The target was a transcriptional regulator from Pseudomonadota, possibly a single domain of it.

Target sequence: MKLEEAAKQLEALGNPTRLAIYRILIRHGKDGCPVGEIRKKLDIPASTLSHHIGKLVNAGLITQERDSRSLFCKADLTNMDTLMTFLARNCCAEESCFQIAS

Starting nanobody, numbered sequentially along the chain: QVQLAESGGGLVQAGGSLRLSCAASGRTDSISFWGWFRQAPGKERDFVAGILWFLGITYYADSVKGRFTITRDNYKNTLYLQMDSLKPEDTAVYYCKGELVTDDSPEPEDVWGQGTLVTVSS

Folding the sequences together gives this model.
Amino acid sequence: MKLEEAAKQLEALGNPTRLAIYRILIRHGKDGCPVGEIRKKLDIPASTLSHHIGKLVNAGLITQERDSRSLFCKADLTNMDTLMTFLARNCCAEESCFQIAS
Amino acid sequence: QVQLAESGGGLVQAGGSLRLSCAASGRTDSISFWGWFRQAPGKERDFVAGILWFLGITYYADSVKGRFTITRDNYKNTLYLQMDSLKPEDTAVYYCKGELVTDDSPEPEDVWGQGTLVTVSS
């Protein structure tokens, strides 16, 4: 993962509405959540939700799929784990972490 | 610089059980996905099971669901594959794979172990 990509993902999550959308989707795990249910939970206009979903998709944080009757959003769980790894890797490489623990 | 070493392969009768181990060494904090693949003679490597490092979410190929269990021991930096109700079609070389997060690529860098042979006799 490149620094610029990680920064775009963090910027996309740095909005209260988009963070709320993401937290709804992460709770649904692999199954995802219908867009209509997200809209009801957040009580926001459909156009506003569509705008924010677009930003999350563009950053690679969520995906959309169409069921025969519904549009579903899912958190990209692999990408989130990659972002967390990117942020945490090389922790304490220039100092001893065991000194902190004792 | 992550190294993976598999062990635990062998010969087992159909219906039997086997546990594979994959020991990781080096900068293991770069692993985002850790998993098992297998390659039967004359076929491509196929996904078997995997786990996400931080989220702990497990994935299984349909052919092994309910029979195989992936686990990890973070203290030992070891990934396990418990294989129960083994069938002859499970015969393959099993490879441990780590997907590493790097600064150099938008895609993860792959690290593979040497493989361990599992033979299931009927």

All structures and outcomes were computed rather than measured, with each effect judged by comparing predicted interfaces.

## Variant 1: Asp104 and Ser105

Mutating the binder's aspartate 104 to glutamate and serine 105 to alanine left it ranked about level with the parent, the best design so far. Both CDR3 residues kept their roles: 104 grazed the target's Lys2, and 105 hydrogen-bonded to the target's Met1 through the two backbones, which requires no hydroxyl. Elsewhere, the binder's Ser30 gained a hydrogen bond to the target's Arg89, while its Val101 lost contact with that arginine. Neither mutation was kept.

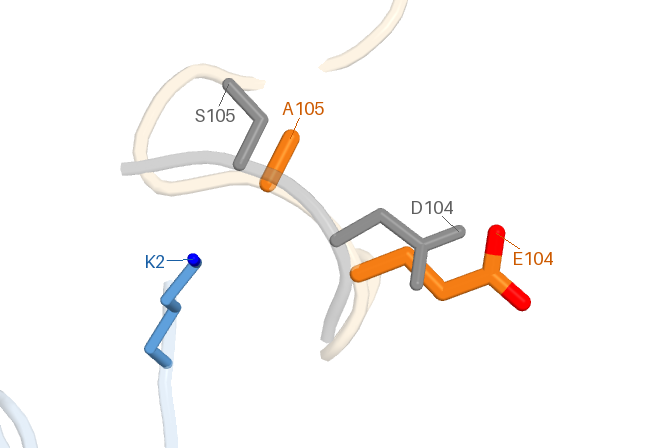
Aspartate 104 to glutamate and serine 105 to alanine, with old side chains in gray, new ones in orange and the target's Lys2 in blue. These views use one predicted model apiece and draw its polar contacts as dashes; a bond that most other predictions lack is treated as absent in the text.

## Variant 2: Thr102

Changing threonine 102 to methionine had no clear effect on predicted binding. This CDR3 residue also bonded to the target's Met1 through its backbone, and methionine did the same. The binder's Pro106 settled against the target's Lys2 without evident benefit, and the parent stayed.

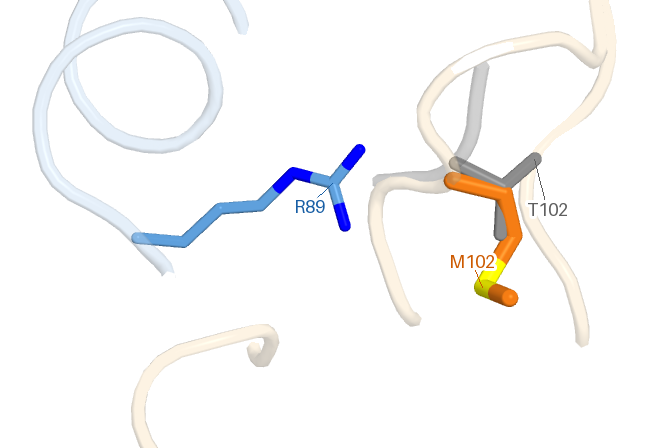
Threonine 102 to methionine, with the target's Arg89.

## Variant 3: Leu52 and Val101

With leucine 52 to tyrosine and valine 101 to tyrosine, the modelled interface deteriorated sharply. In the parent, Leu52 of CDR2 lay against the target's Leu77, Thr78 and Asp81, and Val101 of CDR3 nestled among its Thr82, Thr85, Phe86 and Arg89. The variant could not be placed reliably. Aromatic rings may have been too bulky for these spots, though either mutation could have been responsible. Both were discarded.

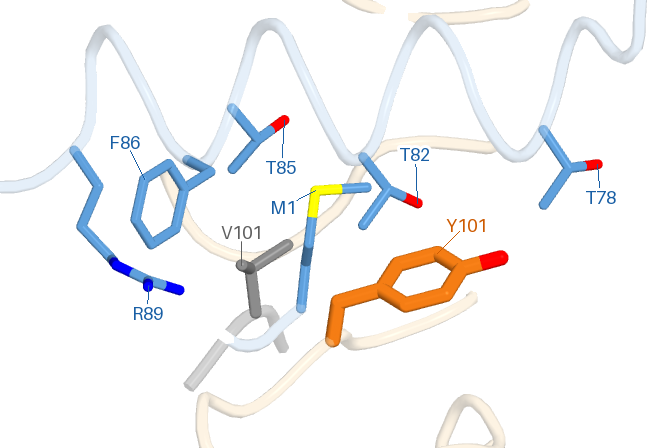
Valine 101 to tyrosine, with the target's Thr82, Thr85, Phe86 and Arg89 among the residues drawn.

## Variant 4: Asp29 and Thr102

The variant carrying aspartate 29 to serine and threonine 102 to tryptophan scored below the parent and was dropped. Asp29 of CDR1 had rested against the target's Arg89 and hydrogen-bonded to the backbone of its Asn90, while Thr102 had bonded to the target's Met1. No dependable pose emerged. Losing a negative charge beside arginine may have hurt, as may the bulk of tryptophan.

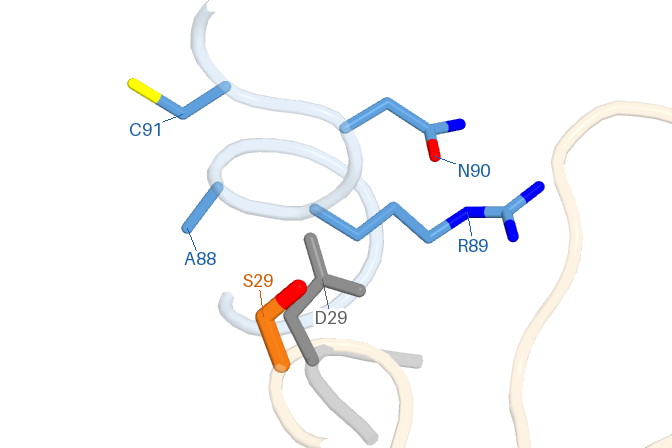
Aspartate 29 to serine, with the target's Ala88, Arg89, Asn90 and Cys91.

## Variant 5: Ile31 and Phe54

Together, isoleucine 31 to aspartate and phenylalanine 54 to leucine were predicted to weaken binding greatly. Ile31 of CDR1 had only brushed the target's Thr85. Phe54 of CDR2 had covered the target's Met84, Thr85 and Ala88 and made a backbone hydrogen bond to its Asp81. The new pose was too uncertain to interpret. A charge replacing a hydrophobic residue might have unsettled CDR1, or leucine might have covered the helix less well. The parent was retained.

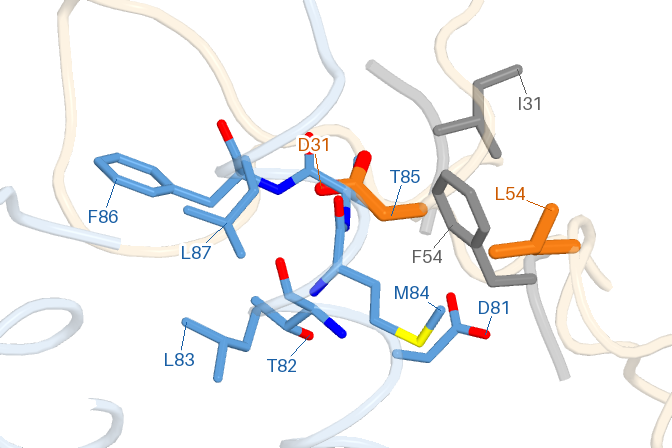
Isoleucine 31 to aspartate and phenylalanine 54 to leucine, laid onto the parent's pose beside target residues Asp81 through Leu87.

## Variant 6: Leu52 and Phe54

Mutating leucine 52 to isoleucine and phenylalanine 54 to tyrosine gave a design that ranked worse. The original pair had lined the target's helical surface from Leu77 to Ala88, but the variant's position was uncertain. Branching nearer the backbone at 52, or a hydroxyl at 54 near largely nonpolar residues, could have spoiled the fit. Neither was carried forward.

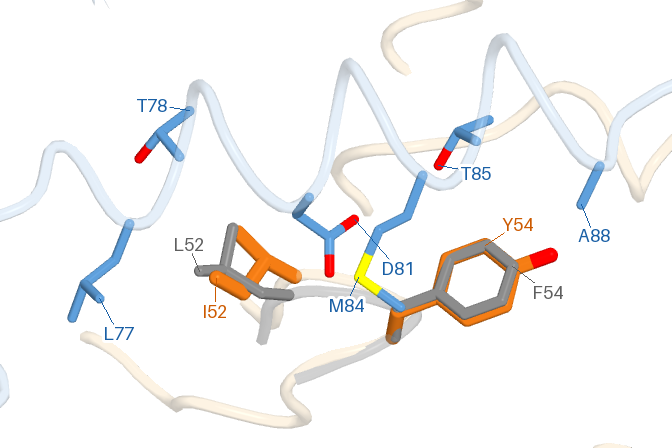
Leucine 52 to isoleucine and phenylalanine 54 to tyrosine, with the target's Leu77, Thr78, Asp81, Met84, Thr85 and Ala88.

## Variant 7: Ser32 and Leu55

After serine 32 to lysine and leucine 55 to asparagine, the design scored roughly even with the parent. The pose, however, was different. Ser32 of CDR1 had touched the target's Thr85, whereas Lys32 met its Ser47 and hydrogen-bonded to its His51. Leu55 of CDR2 had lain against the target's Leu77 and Asp81, whereas Asn55 bonded to its Gln64 and touched its Leu71. The tie therefore did not show that the original site tolerated these residues, and the parent stayed.

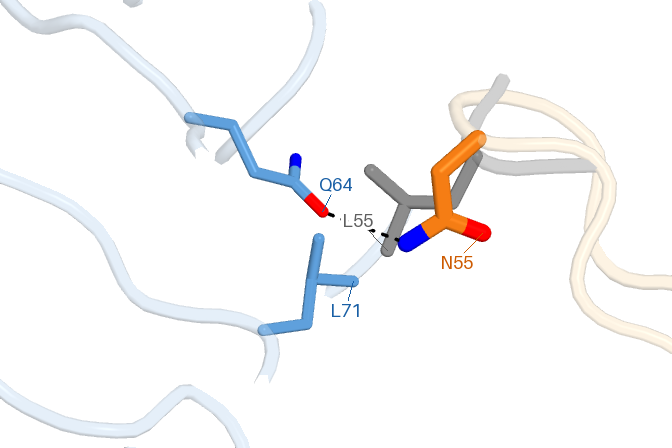
Leucine 55 to asparagine, with the old binder laid onto the new pose beside the target's Gln64 and Leu71.

## Variant 8: Phe54 and Asp103

Phenylalanine 54 to isoleucine with aspartate 103 to glutamine left the modelled interface about as good as before. Ile54 kept the backbone bond to the target's Asp81 and the contacts with its Met84 and Thr85, but no longer reached Ala88. In CDR3, Gln103 replaced a salt bridge to the target's Arg89 with packing against that residue and Phe86. Other contacts shifted both ways. Neither the ring nor the salt bridge seemed indispensable, but the mutations were not adopted.

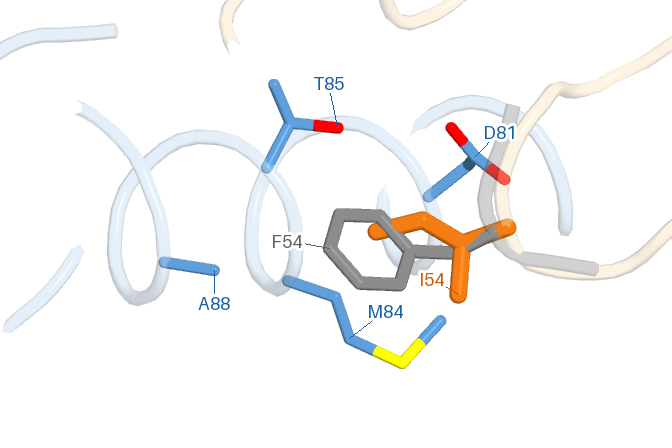
Phenylalanine 54 to isoleucine, with the target's Asp81, Met84, Thr85 and Ala88.

## Variant 9: Arg27 and Trp53

The modelled interface improved with arginine 27 to serine and tryptophan 53 to methionine. Arg27 of CDR1 had hydrogen-bonded to the target's Asn90, while Ser27 made no lasting contact. In CDR2, Trp53's backbone bond to the target's Asp81 gave way to a faint touch from Met53. The binder's Phe54 also lost the target's Thr85, but its Ser30 gained a hydrogen bond to the target's Arg89. These contacts, mostly losses, did not explain the gain, and neither mutation could be credited alone. This variant became the parent.

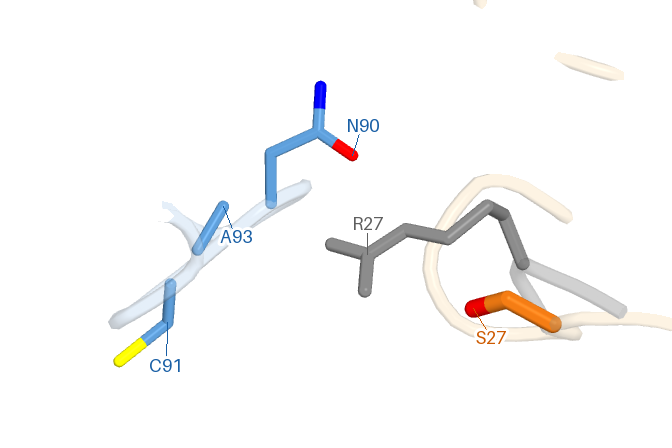
Arginine 27 to serine, with the target's Asn90, Cys91 and Ala93.

## Variant 10: Asp104

On its own, aspartate 104 to glutamate ranked alongside the new parent. Both acids only skimmed the target's Lys2, so the extra length apparently offered nothing. Aspartate was retained.

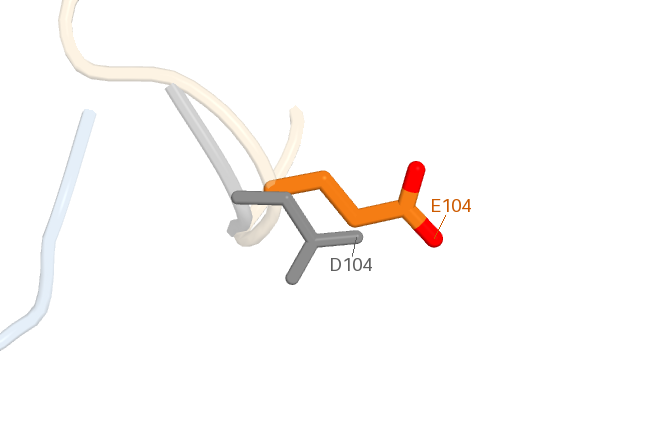
Aspartate 104 to glutamate, with no target residue near enough to draw.

## Variant 11: Ser105 and Glu107

Combining serine 105 to alanine with glutamate 107 to glycine gave what was expected to be a stronger binder. Ala105 preserved the backbone bond to the target's Met1. Glu107 had made no consistent contact, while Gly107 lightly touched Met1. Glycine may have let CDR3 settle more easily around the start of the target chain. Alanine had brought no gain in variant 1, which hinted at the glycine, but that mutation was never tested alone. Both passed into the parent.

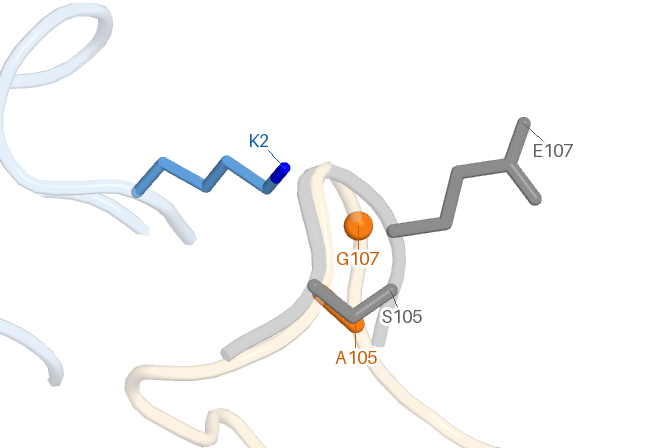
Serine 105 to alanine and glutamate 107 to glycine, with the target's Lys2.

## Variant 12: Thr58

Predicted binding was essentially unchanged by threonine 58 to serine. This CDR2 residue hydrogen-bonded to the target's Lys30 through its backbone, and the bond survived the loss of a methyl group. The parent kept threonine.

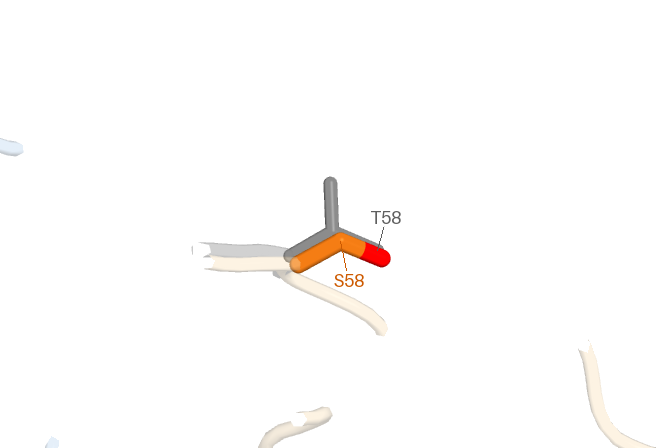
Threonine 58 to serine, with no target residue within drawing range.

## Variant 13: Leu55 and Val101

A variant with leucine 55 to histidine and valine 101 to glutamine scored far below the parent. Leu55 had sat against the target's Leu77, Met80 and Asp81. Val101 had fitted among the target's Thr82, Thr85, Phe86 and Arg89, with a backbone bond to the last. No trustworthy pose remained. Polar groups probably suited these packing roles poorly, though the cost could not be divided between them. Both were rejected.

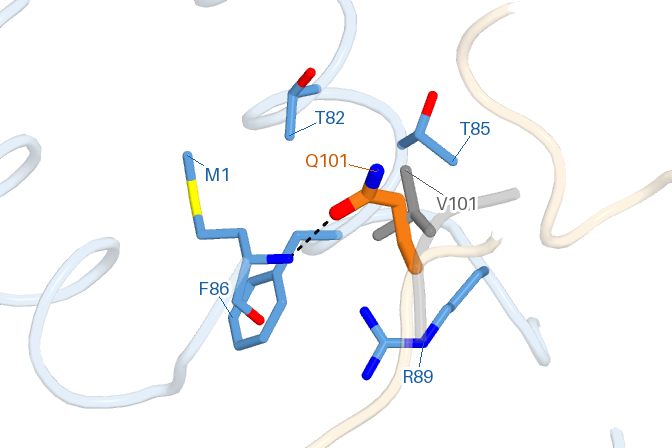
Valine 101 to glutamine, with the target's Met1, Thr82, Thr85, Phe86 and Arg89.

## Variant 14: Ser30 and Pro106

Serine 30 to aspartate and proline 106 to aspartate were jointly predicted to weaken binding. In CDR1, Asp30 turned a hydrogen bond with the target's Arg89 into a salt bridge. In CDR3, Asp106 formed another with the target's Lys2, which proline had only grazed. However, the binder's Asp29 lost its bond to the target's Asn90, and its Ser32 came away from the target's Asp81 and Thr85. The new charge pairs apparently did not make up for the disturbed CDR1, and the parent stayed.

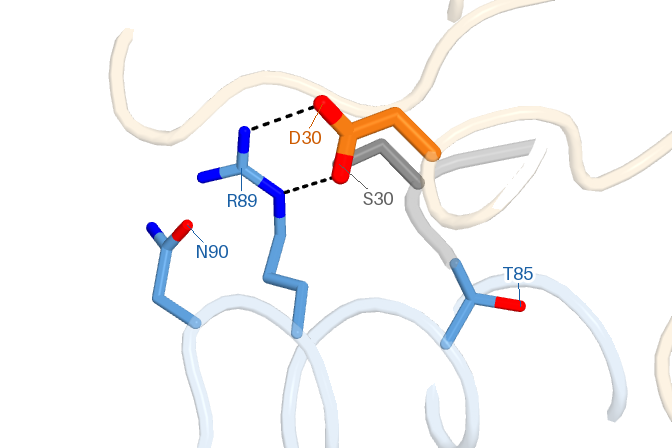
Serine 30 to aspartate, with the target's Thr85, Arg89 and Asn90.

## Variant 15: Ser32

The single mutation of serine 32 to leucine ranked far worse and was discarded. Serine had sat close against the target's Asp81 and Thr85, and with leucine the binder could not be docked with any certainty. This polar spot probably had room only for a small side chain, consistent with the changed pose of variant 7, which carried lysine here.

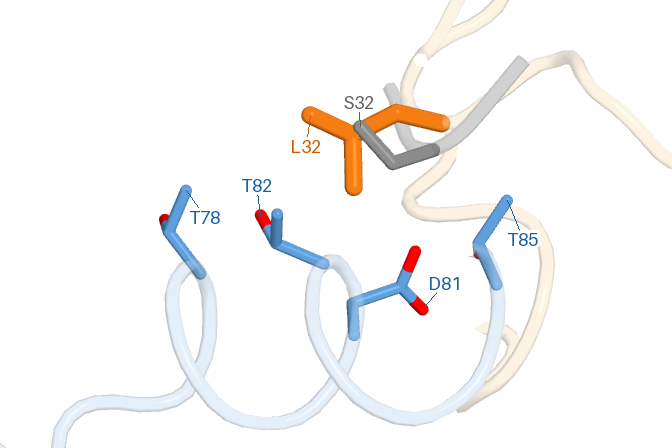
Serine 32 to leucine, with the target's Thr78, Asp81, Thr82 and Thr85.

## Variant 16: Thr58

With threonine 58 to isoleucine, the modelled interface neither improved nor deteriorated appreciably. The backbone bond to the target's Lys30 persisted, as it had with serine, suggesting that the side chain mattered little. The mutation was not kept.

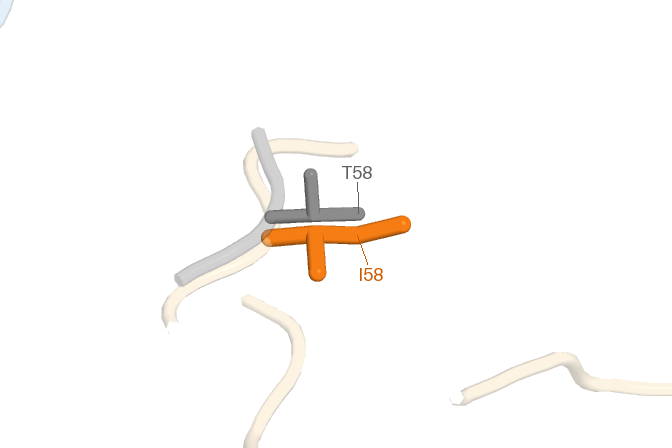
Threonine 58 to isoleucine, with no target residue close enough to show.

## Variant 17: Ile57

Shortening isoleucine 57 to valine was predicted to strengthen binding. Both side chains at this CDR2 position leaned on the target's Leu77, so the contacts offered no explanation. Valine may simply have fitted with less crowding. It was carried forward.

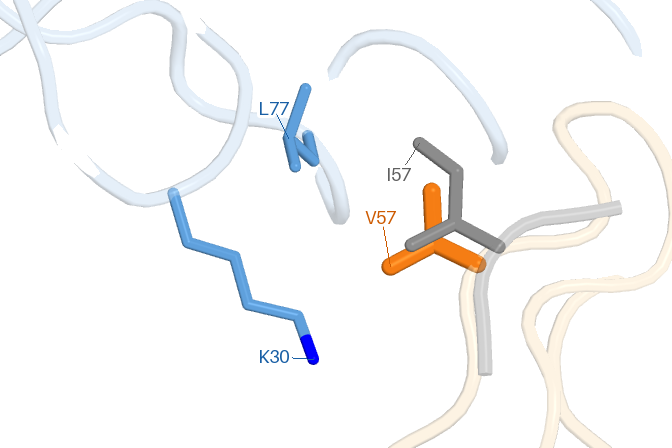
Isoleucine 57 to valine, with the target's Lys30 and Leu77.

## The final design and the target's preferences

Variant 17 was the best design overall. It carried arginine 27 to serine, tryptophan 53 to methionine, isoleucine 57 to valine, serine 105 to alanine and glutamate 107 to glycine. It ranked far better than the start, with moderate confidence in its predicted interface.

Final sequence: QVQLAESGGGLVQAGGSLRLSCAASGSTDSISFWGWFRQAPGKERDFVAGILMFLGVTYYADSVKGRFTITRDNYKNTLYLQMDSLKPEDTAVYYCKGELVTDDAPGPEDVWGQGTLVTVSS

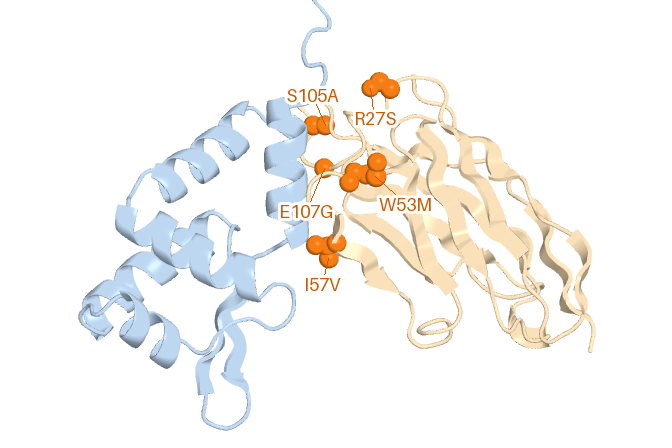
The final complex, with the target in pale blue, the binder in pale orange and side chains that differ from the start as orange spheres.

The predictions favored hydrophobic side chains along the target's helical surface from Leu77 to Phe86: the binder's Leu52, Phe54, Leu55 and Val57 in CDR2, and Val101 in CDR3. Isoleucine was tolerated at 54 in one pairing. The binder's position 32 did best with a small residue, serine, beside the target's Thr85.

Around this core, the target's Arg89 and Asn90 were met by the binder's polar Asp29, Ser30 and Asp103. Backbone bonds joined binder position 58 to the target's Lys30, and positions 102 and 105 to its Met1, leaving some freedom in those side chains.

The predictions argued most directly against bulk at binder position 32. On the weaker evidence of paired mutations, they also disfavored tyrosine at 52, 101 or 102's nonpolar neighbor positions in the packed core, polar replacements at 55 and 101, and extra salt bridges that came at the expense of existing CDR1 contacts.